Engineer: A phenylalanine on a loop of the target sits amid a cluster of binder side chains. That target is an IrrE N-terminal-like domain-containing protein from Clostridia, possibly just one domain of it, and the minibinder has 66 residues.

Target: MNKLFDIYADLHEAGVRMFDCEVGFAKAVTVELDDQFAVFIDPSQLSDSAEEACVVAHEAGHIMTGATHRVDSPLDLITRHERRAERWAIERLLPFDELCCALRAGIREPWELAEHFNLPPEFVVRALHFYQETRGFLCSQTEARNVLAFFGHVDI

Starting binder: MSIDEKFFEVLKLLIELYKNLHNNIEKVKKILEELRKKKVRIHGKGIKWLTKQYHKAKKKQKLKKQ

Modelled complex:
């Protein structure tokens, strides 16, 4: 299954307009106007489908969680909205249950996980840190040990 | 004006705002007022950077007035 196509389908079903165009200042931007959404994606700034998935999932996260703001919004609000959108994207692209299954199957290095999930390695690292922060060692002892060993490796 | 044309008008305003952030704070203020009149909401990582630069520019303007 290609999670990118699933996210595009989710956005289409939600009535979100999608445009490929030159944006410049960002890889993508989402605009809310008259209770409608448009996502502008700059393909010239995207290297592959793995990066595209992360960018699109992040924008979808803003839409799905209502995490939107204005250019002149307070910085603390923007930071909260970015965390909310990033959380949504991580859980959509790299669900915790799927991560645990991959770890139990011996797929443990960030680059192995990145290849397995078709995601950028830096996104995988952010997702692992997110799950360490939010779930810690709530898996079974076997799953918790695999996650702990992985996070120890990432620290190196 | 179609909704699509409205969205592209907003995108053009955001691009112009980005180009003027450091060089023309009065134009940035006019663009922000236009966006406010349209009741535009936005997001994205690039917008976070853009918003930080706006607050920097606003702070400089306040200090100059003192």
């Amino acid at each position: 299954m290609n999670k990118l196509f699933d996210i595009y389908a989710d956005l289409h079903e939600a009535g979100v307009r999608m445009f490929d165009c030159e944006v410049g200042f960002a890889k993508a931007v989402t605009v809310e106007l008259d209770d409608q959404f448009a996502v502008f994606i700059d393909p010239s700034q995207l290297s592959d489908s793995a990066e595209e998935a992360c960018v699109v999932a992040h924008e979808a996260g803003h839409i799905m969680t209502g995490a939107t703001h204005r250019v002149d919004s307070p910085l603390d609000l923007i930071t909260r909205h970015e965390r909310r959108a990033e959380r949504w994207a991580i859980e959509r692209l790299l669900p915790f249950d799927e991560l645990c299954c991959a770890l139990r199957a011996g797929i443990r290095e960030p680059w192995e996980l990145a290849e397995h999930f078709n995601l950028p390695p830096e996104f995988v690292v952010r997702a692992l840190h997110f799950y360490q922060e939010t779930r810690g060692f709530l898996c079974s002892q076997t799953e918790a040990r695999n996650v702990l060993a992985f996070f120890g490796h990432v620290d190196i | 004006m179609s909704i699509d044309e409205k969205f592209f008008e907003v995108l053009k305003l955001l691009i112009e705002l980005y180009k003027n952030l450091h060089n023309n704070i009065e134009k940035v203020k006019k663009i922000l007022e236009e966006l406010r009149k349209k009741k535009v909401r936005i997001h994205g990582k690039g917008i976070k950077w853009l918003t930080k630069q706006y607050h920097k520019a606003k702070k400089k303007q306040k200090l100059k007035k003192q």

Analyst: That phenylalanine is target F25. The binder's first helix lies against it and the neighboring sheet, a short binder strand pairs with target T30 and E32, and the third helix reaches target L75 and I78. Every structure and binding effect here comes from prediction, not laboratory measurement. Each mutant is compared with the template, the best design so far.

Engineer: Binder I3 and I15, in the first helix, touch target R17 and Q36, and F25, respectively. L32, in the second, touches target V71. Would you expect I3->M, I15->Y and L32->E to loosen the hold?

Analyst: No, the predicted hold is about the same. M3 and Y15 keep the old partners. E32 sits near the like-charged target D72, and binder R36 loses its salt bridge there, at no evident net cost.

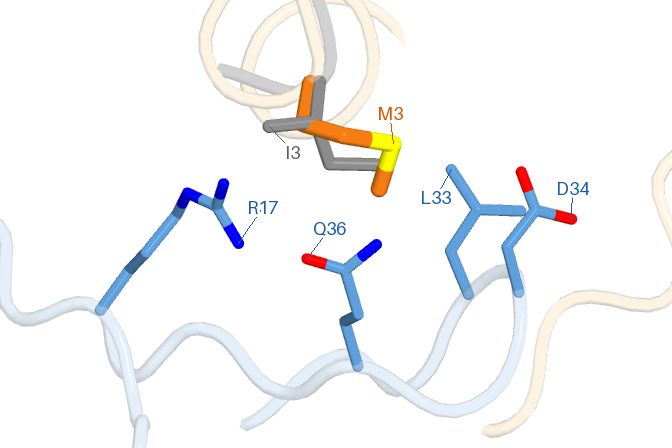
Binder I3->M near target R17 and Q36, with the old side chain gray, the new one orange and target residues blue. Dashes in these pictures mark polar contacts in a single prediction; a bond that most other predictions lack is treated as absent in the text.

Engineer: Binder T51, in the third helix, hydrogen-bonds to the backbone of target V71 and touches V71, L75 and I78. Does the T51->N mutant bind more tightly?

Analyst: No, predicted binding is essentially unchanged. N51 adds a hydrogen bond to the backbone of target S73 but packs only against I78, perhaps an even trade.

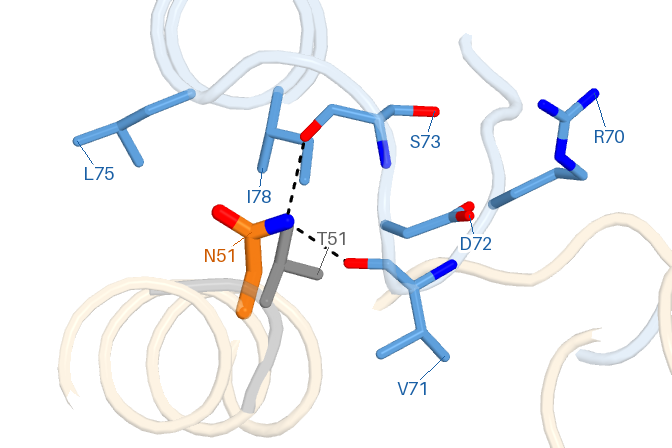
Binder T51->N near target V71, S73 and I78.

Engineer: In the first helix, binder F7 nestles among target R17, V31, L33, Q36, F37, A38 and F40, while L14 touches target F25 and L17 target V71. What is your verdict on F7->T, L14->I and L17->D?

Analyst: A large hindrance, by prediction. No reliable bound arrangement emerges, so new contacts cannot be read. Removing the ring and putting a charge beside a valine could both hurt, but the mutations are not separated.

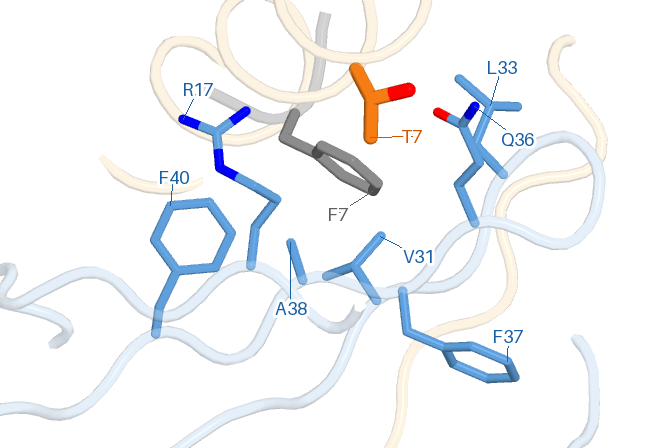
Binder F7->T with target V31, L33, A38 and F40.

Engineer: Back to binder T51, against target V71, L75 and I78. In what direction, if any, would T51->K move binding?

Analyst: Predicted binding stays put. K51 hydrogen-bonds to the backbones of target V71 and S73 and rests against V71, D72 and I78. This position seems to accept polar side chains of different lengths.

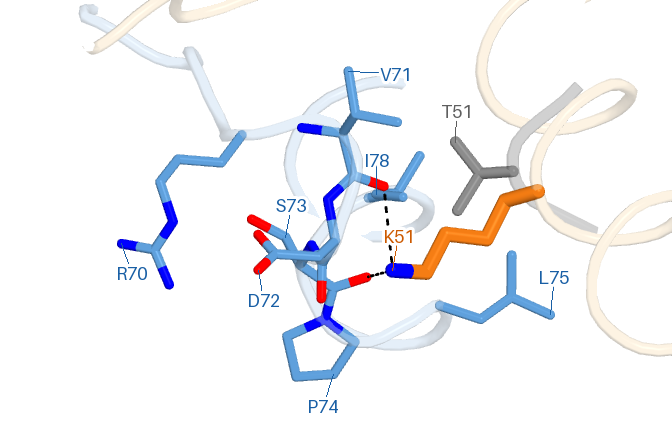
Binder T51->K near target V71, D72, S73 and I78.

Engineer: Binder F7 fills its pocket, I15 touches target F25, and R36, in the second helix, pairs with target D72 near R70. Would swapping the template for the F7->Q, I15->V, R36->Y mutant be an improvement?

Analyst: No, a predicted setback. Q7 touches target L33 and A38 and hydrogen-bonds to the Q36 backbone, but no longer reaches V31 or F40. V15 still meets target F25, and Y36 leans on R70. I suspect the lost ring, though it is not isolated here.

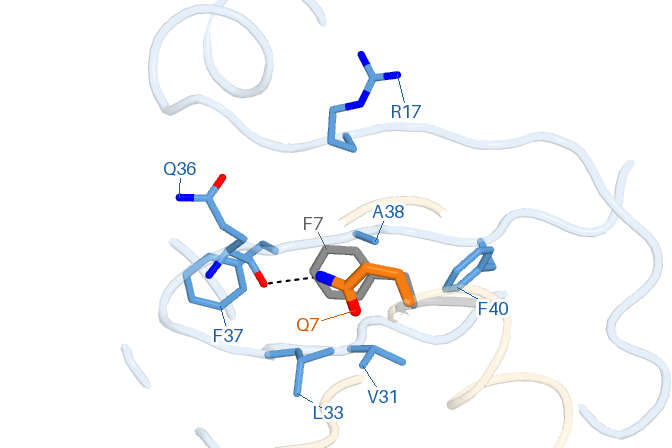
Binder F7->Q with target L33, Q36, A38 and F40.

Engineer: Binder Y18 touches target F25, and K48 target I78. Strand residue I42 lies against target V31, R70 and V71, with a backbone bond to H69. Could Y18->M, I42->T and K48->Y tighten the hold?

Analyst: No, the modelled hold stays similar. M18 keeps target F25, T42 exchanges packing for hydrogen bonding to target T30 and H69, and Y48 extends to target T79 and E82. Gains and losses may cancel.

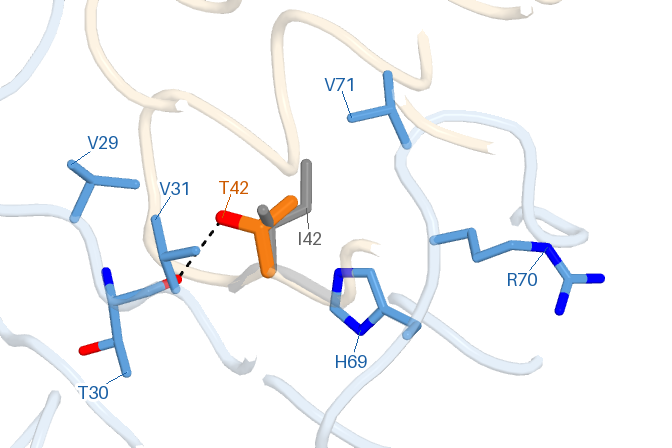
Binder I42->T near target T30, V31 and H69.

Engineer: Binder I3 rests on target R17 and Q36. Would you expect I3->T to loosen the hold?

Analyst: No, the computed hold is unchanged. T3 keeps only target R17. Since methionine also appears in a neutral mutant, this position near the helix tip probably contributes little.

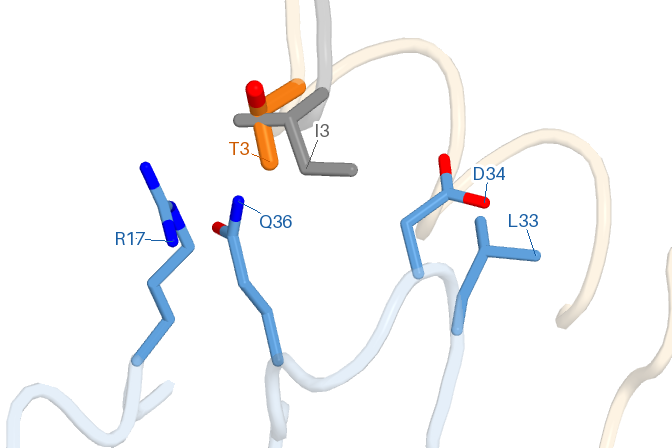
Binder I3->T near target R17 and Q36.

Engineer: Binder R41 pairs its backbone with target E32, hydrogen-bonds to T68, touches H69 and sits near the positive R70. Does the R41->N mutant bind more tightly?

Analyst: No, predicted binding hardly differs. N41 loses the bonds to target T68 but keeps the backbone pairing with E32, which may matter more than the side chain.

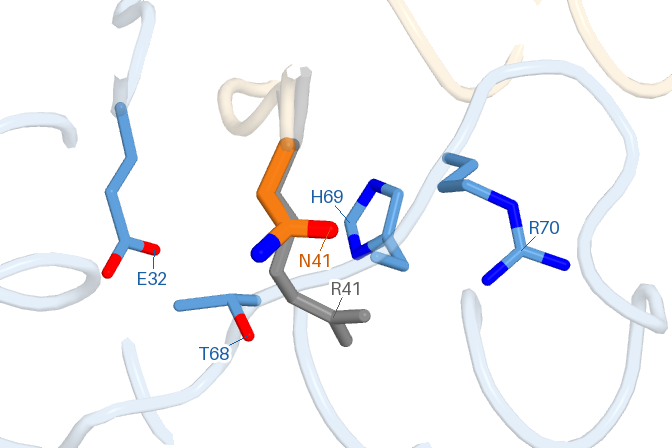
Binder R41->N near target E32, T68 and H69.

Engineer: Binder F7 occupies its pocket, and loop residue V40 grazes target V31, E32, L33 and R70. Strand residue H43 hydrogen-bonds to target T30 and E59 and touches H62. Do F7->K, V40->M and H43->M help, hinder or neither?

Analyst: They hinder, in the prediction. K7 reaches only target L33, Q36 and A38, and M40 stays marginal. M43 keeps its backbone bond to target T30 and meets F37, H62 and T68. Lysine in a largely nonpolar pocket is a plausible cause, though the others may share the blame.

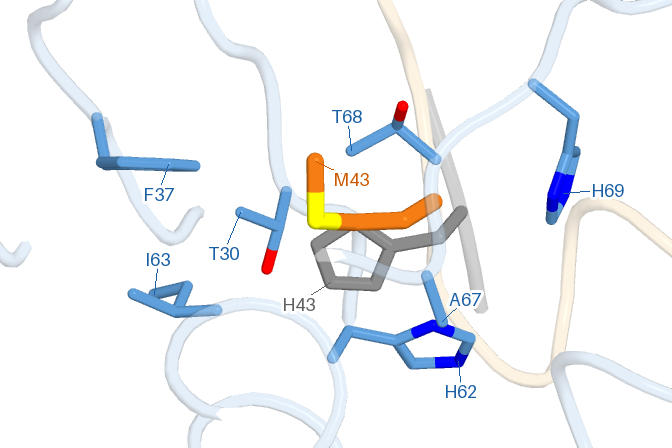
Binder H43->M near target T30, F37, H62 and T68.

Engineer: Binder K39, in a loop, only brushes target E32. Which way would K39->R move binding?

Analyst: Neither way, as modelled. R39 skims target E32 and R70, apparently too peripheral for an exchange of positive residues to matter.

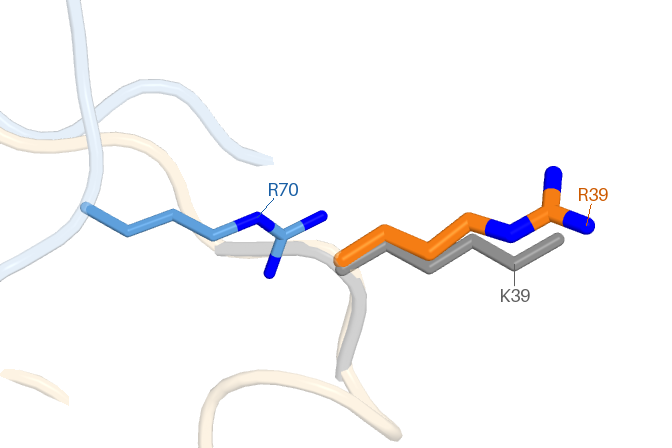
Binder K39->R near target R70.

Engineer: Binder L32 leans on target V71. Would the L32->A mutant improve on the template?

Analyst: No, it is predicted to be a lateral change. A32 makes no lasting target contact, so the leucine's packing seems dispensable.

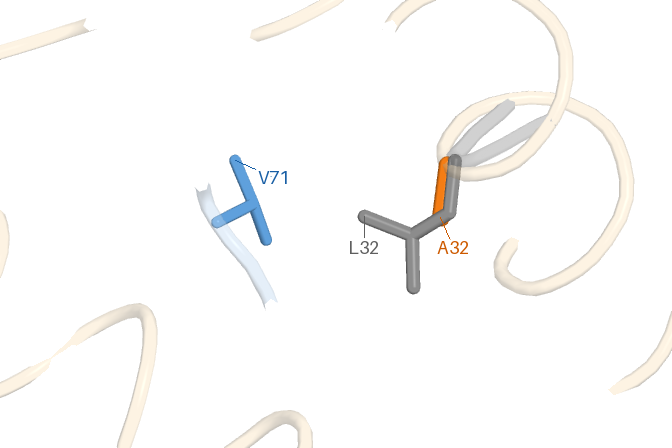
Binder L32->A near target V71.

Engineer: Binder R36 forms a salt bridge with target D72, close to R70. Could R36->H give a tighter hold?

Analyst: No, the expected hold is similar. H36 hydrogen-bonds to target D72, and the nearby like charge is no longer an issue, which may offset the lost bridge.

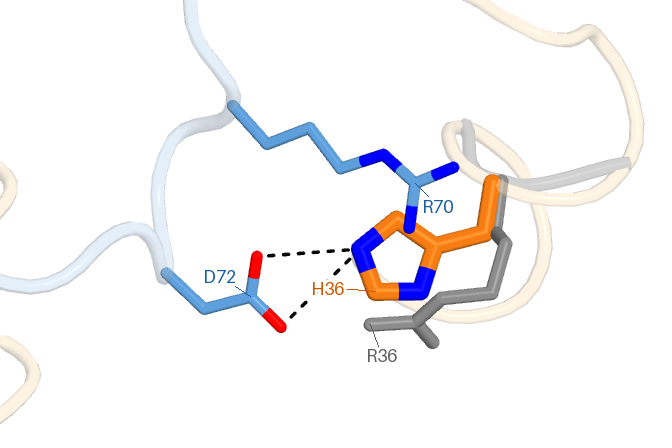
Binder R36->H near target R70 and D72.

Engineer: Binder F7 spans the pocket from target R17 to F40. Would you expect F7->N alone to loosen the hold?

Analyst: Yes, the predicted hold loosens. N7 retains only target A38 and F40. This isolates position 7, and every mutant replacing its ring with a polar group fares worse, suggesting the pocket needs nonpolar bulk.

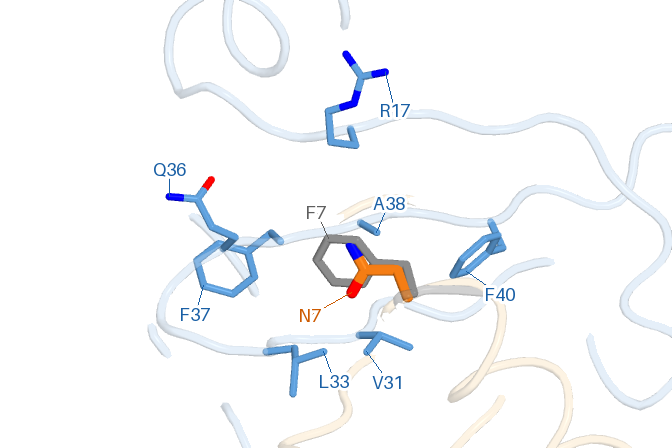
Binder F7->N with target V31, L33, A38 and F40.

Engineer: Binder R36 pairs with target D72, and K38 grazes target L33. H55, in the third helix, touches target D72 and L75 and bonds to the S73 backbone. Does the R36->W, K38->M, H55->Q mutant bind more tightly?

Analyst: No, computed binding is much the same. W36 lies against target R70, M38 remains marginal, and Q55 keeps only the bond to target S73. These outer positions look permissive.

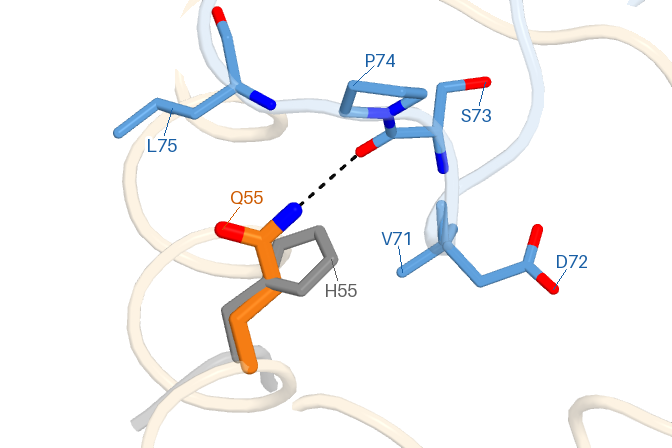
Binder H55->Q near target D72, S73 and L75.

Engineer: Binder F8, in the first helix, touches target F19, C21 and F40. I15 meets target F25, and L32 target V71. Your verdict on F8->V, I15->L and L32->A?

Analyst: A predicted hindrance. V8 scarcely reaches target F40, L15 keeps F25, and A32 loses V71. Because L32->A is neutral alone and I15->L is conservative, lost aromatic packing at position 8 is the likeliest cause.

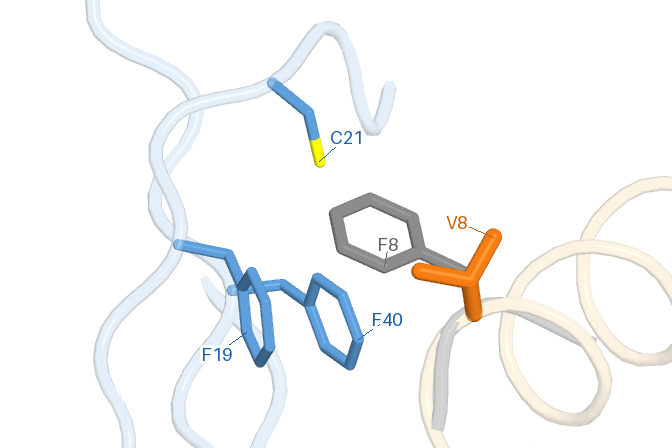
Binder F8->V near target F19, C21 and F40.

Engineer: Binder H43 pairs its backbone with target T30, bonds to T30 and E59, and touches H62. In what direction would H43->G move binding?

Analyst: Sharply upward, by prediction, and this mutant becomes the template. G43 keeps only the backbone pairing. The backbone of binder G44 now bonds to target H62 and E82, and binder R41 gains a salt bridge to target E32. Removing the side chain probably relieves crowding, or frees the backbone to settle into this polar hollow. The histidine's own hydrogen bonds apparently do not repay the space it takes.

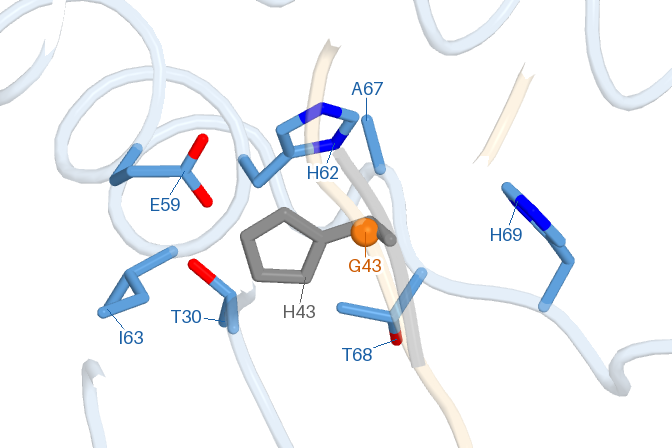
Binder H43->G near target T30, E59 and H62.

Engineer: Binder Y18 touches target F25. In the third helix, G46 brushes target A26, while K48 now meets target I78 and E82. Would adopting Y18->F, G46->T and K48->R be an improvement?

Analyst: Yes, a predicted improvement, and all three join G43 in the template. F18 and R48 keep their partners, while T46 packs against target F25 and V29. Binder L11 also reaches target F25, and G44 trades its bond to target E82 for one to the A67 backbone. Fuller packing around F25 may explain the gain, but no single mutation can claim it.

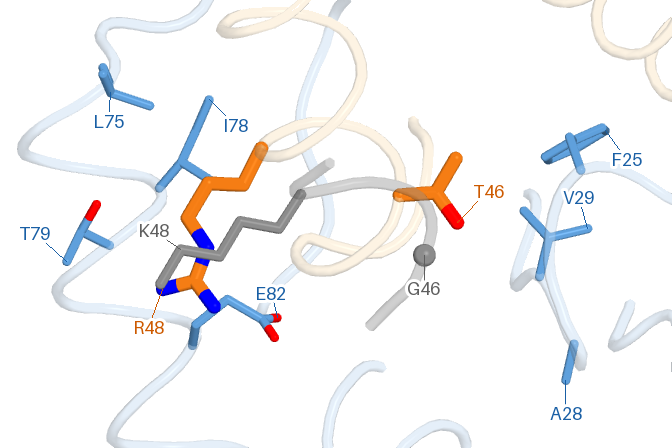
Binder K48->R and G46->T near target F25, V29, I78 and E82.

Engineer: Binder K6 touches target L33 and forms a salt bridge with D34, and L14 touches target F25. K45, early in the third helix, meets target H58 and bonds through its backbone to H62 and E82. Could K6->E, L14->I and K45->P tighten the hold?

Analyst: No, the modelled hold is looser. E6 loses the bridge, I14 keeps target F25, and P45 has no stable target contact. Proline lacks a backbone NH to donate, and glutamate suits target D34 poorly, so either could contribute.

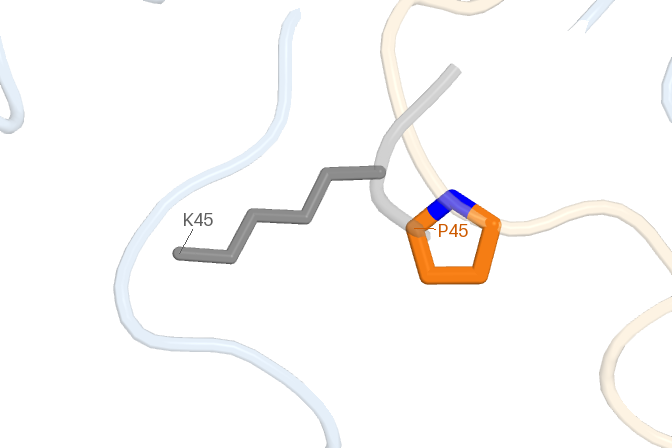
Binder K45->P, with the old binder laid onto the new pose and no target residue close enough to draw.

Engineer: Binder F8 touches target F19 and F40. R41 has its salt bridge to target E32 and bonds to T68, and I42 pairs its backbone with target H69. Would you expect F8->Y, R41->L and I42->V to loosen the hold?

Analyst: Yes, it loosens in the prediction. Y8 keeps its partners and V42 adds target V71. L41 retains backbone pairing but loses the bridge and the T68 bonds. That loss, or the added hydroxyl on Y8, may be responsible. The neutral R41->N result comes from a template without that bridge, so it cannot decide the matter.

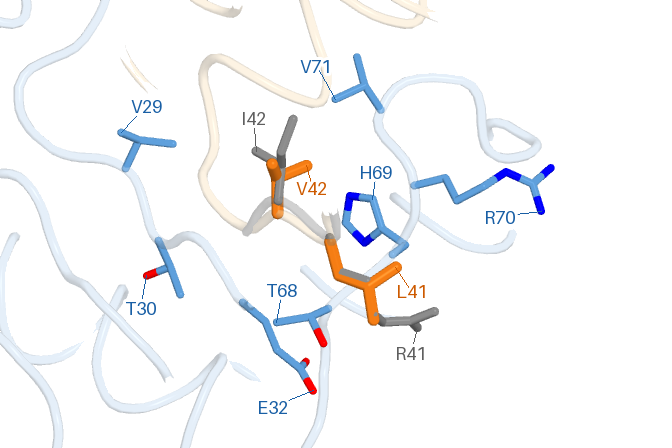
Binder R41->L and I42->V near target E32, T68, H69 and V71.

Engineer: Which design is best overall?

Analyst: The one carrying H43->G, Y18->F, G46->T and K48->R. Its predicted binding is far better than the starting binder's, and its modelled interface is confident.

Final binder: MSIDEKFFEVLKLLIELFKNLHNNIEKVKKILEELRKKKVRIGGKTIRWLTKQYHKAKKKQKLKKQ

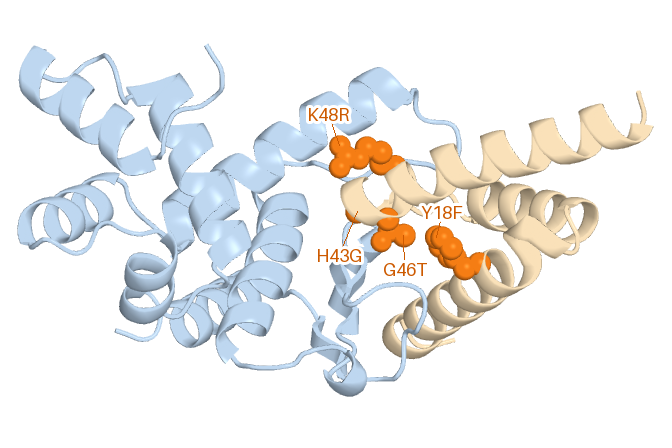
The whole final complex, with the target pale blue, the binder pale orange and side chains that differ from the start as orange spheres.

Engineer: What does this target want from a binder?

Analyst: The predictions favor phenylalanine at binder position 7, in the pocket lined by target V31, L33, A38 and F40, and probably another at 8, against target F19 and F40. They favor nonpolar side chains at binder 11, 14, 15 and 18 around target F25, joined by threonine at 46, with arginine at 48 near target I78 and E82, though these are not tested singly.

Binder 41 to 43 should keep their backbone bonds to target E32, H69 and T30, with glycine at 43 and probably arginine at 41. Binder 3, 32, 36, 39 and 51 look tolerant, at least on the starting template. The predictions argue against polar residues at 7 and histidine at 43, and less certainly against a small side chain at 8, a negative charge at 6 or proline at 45.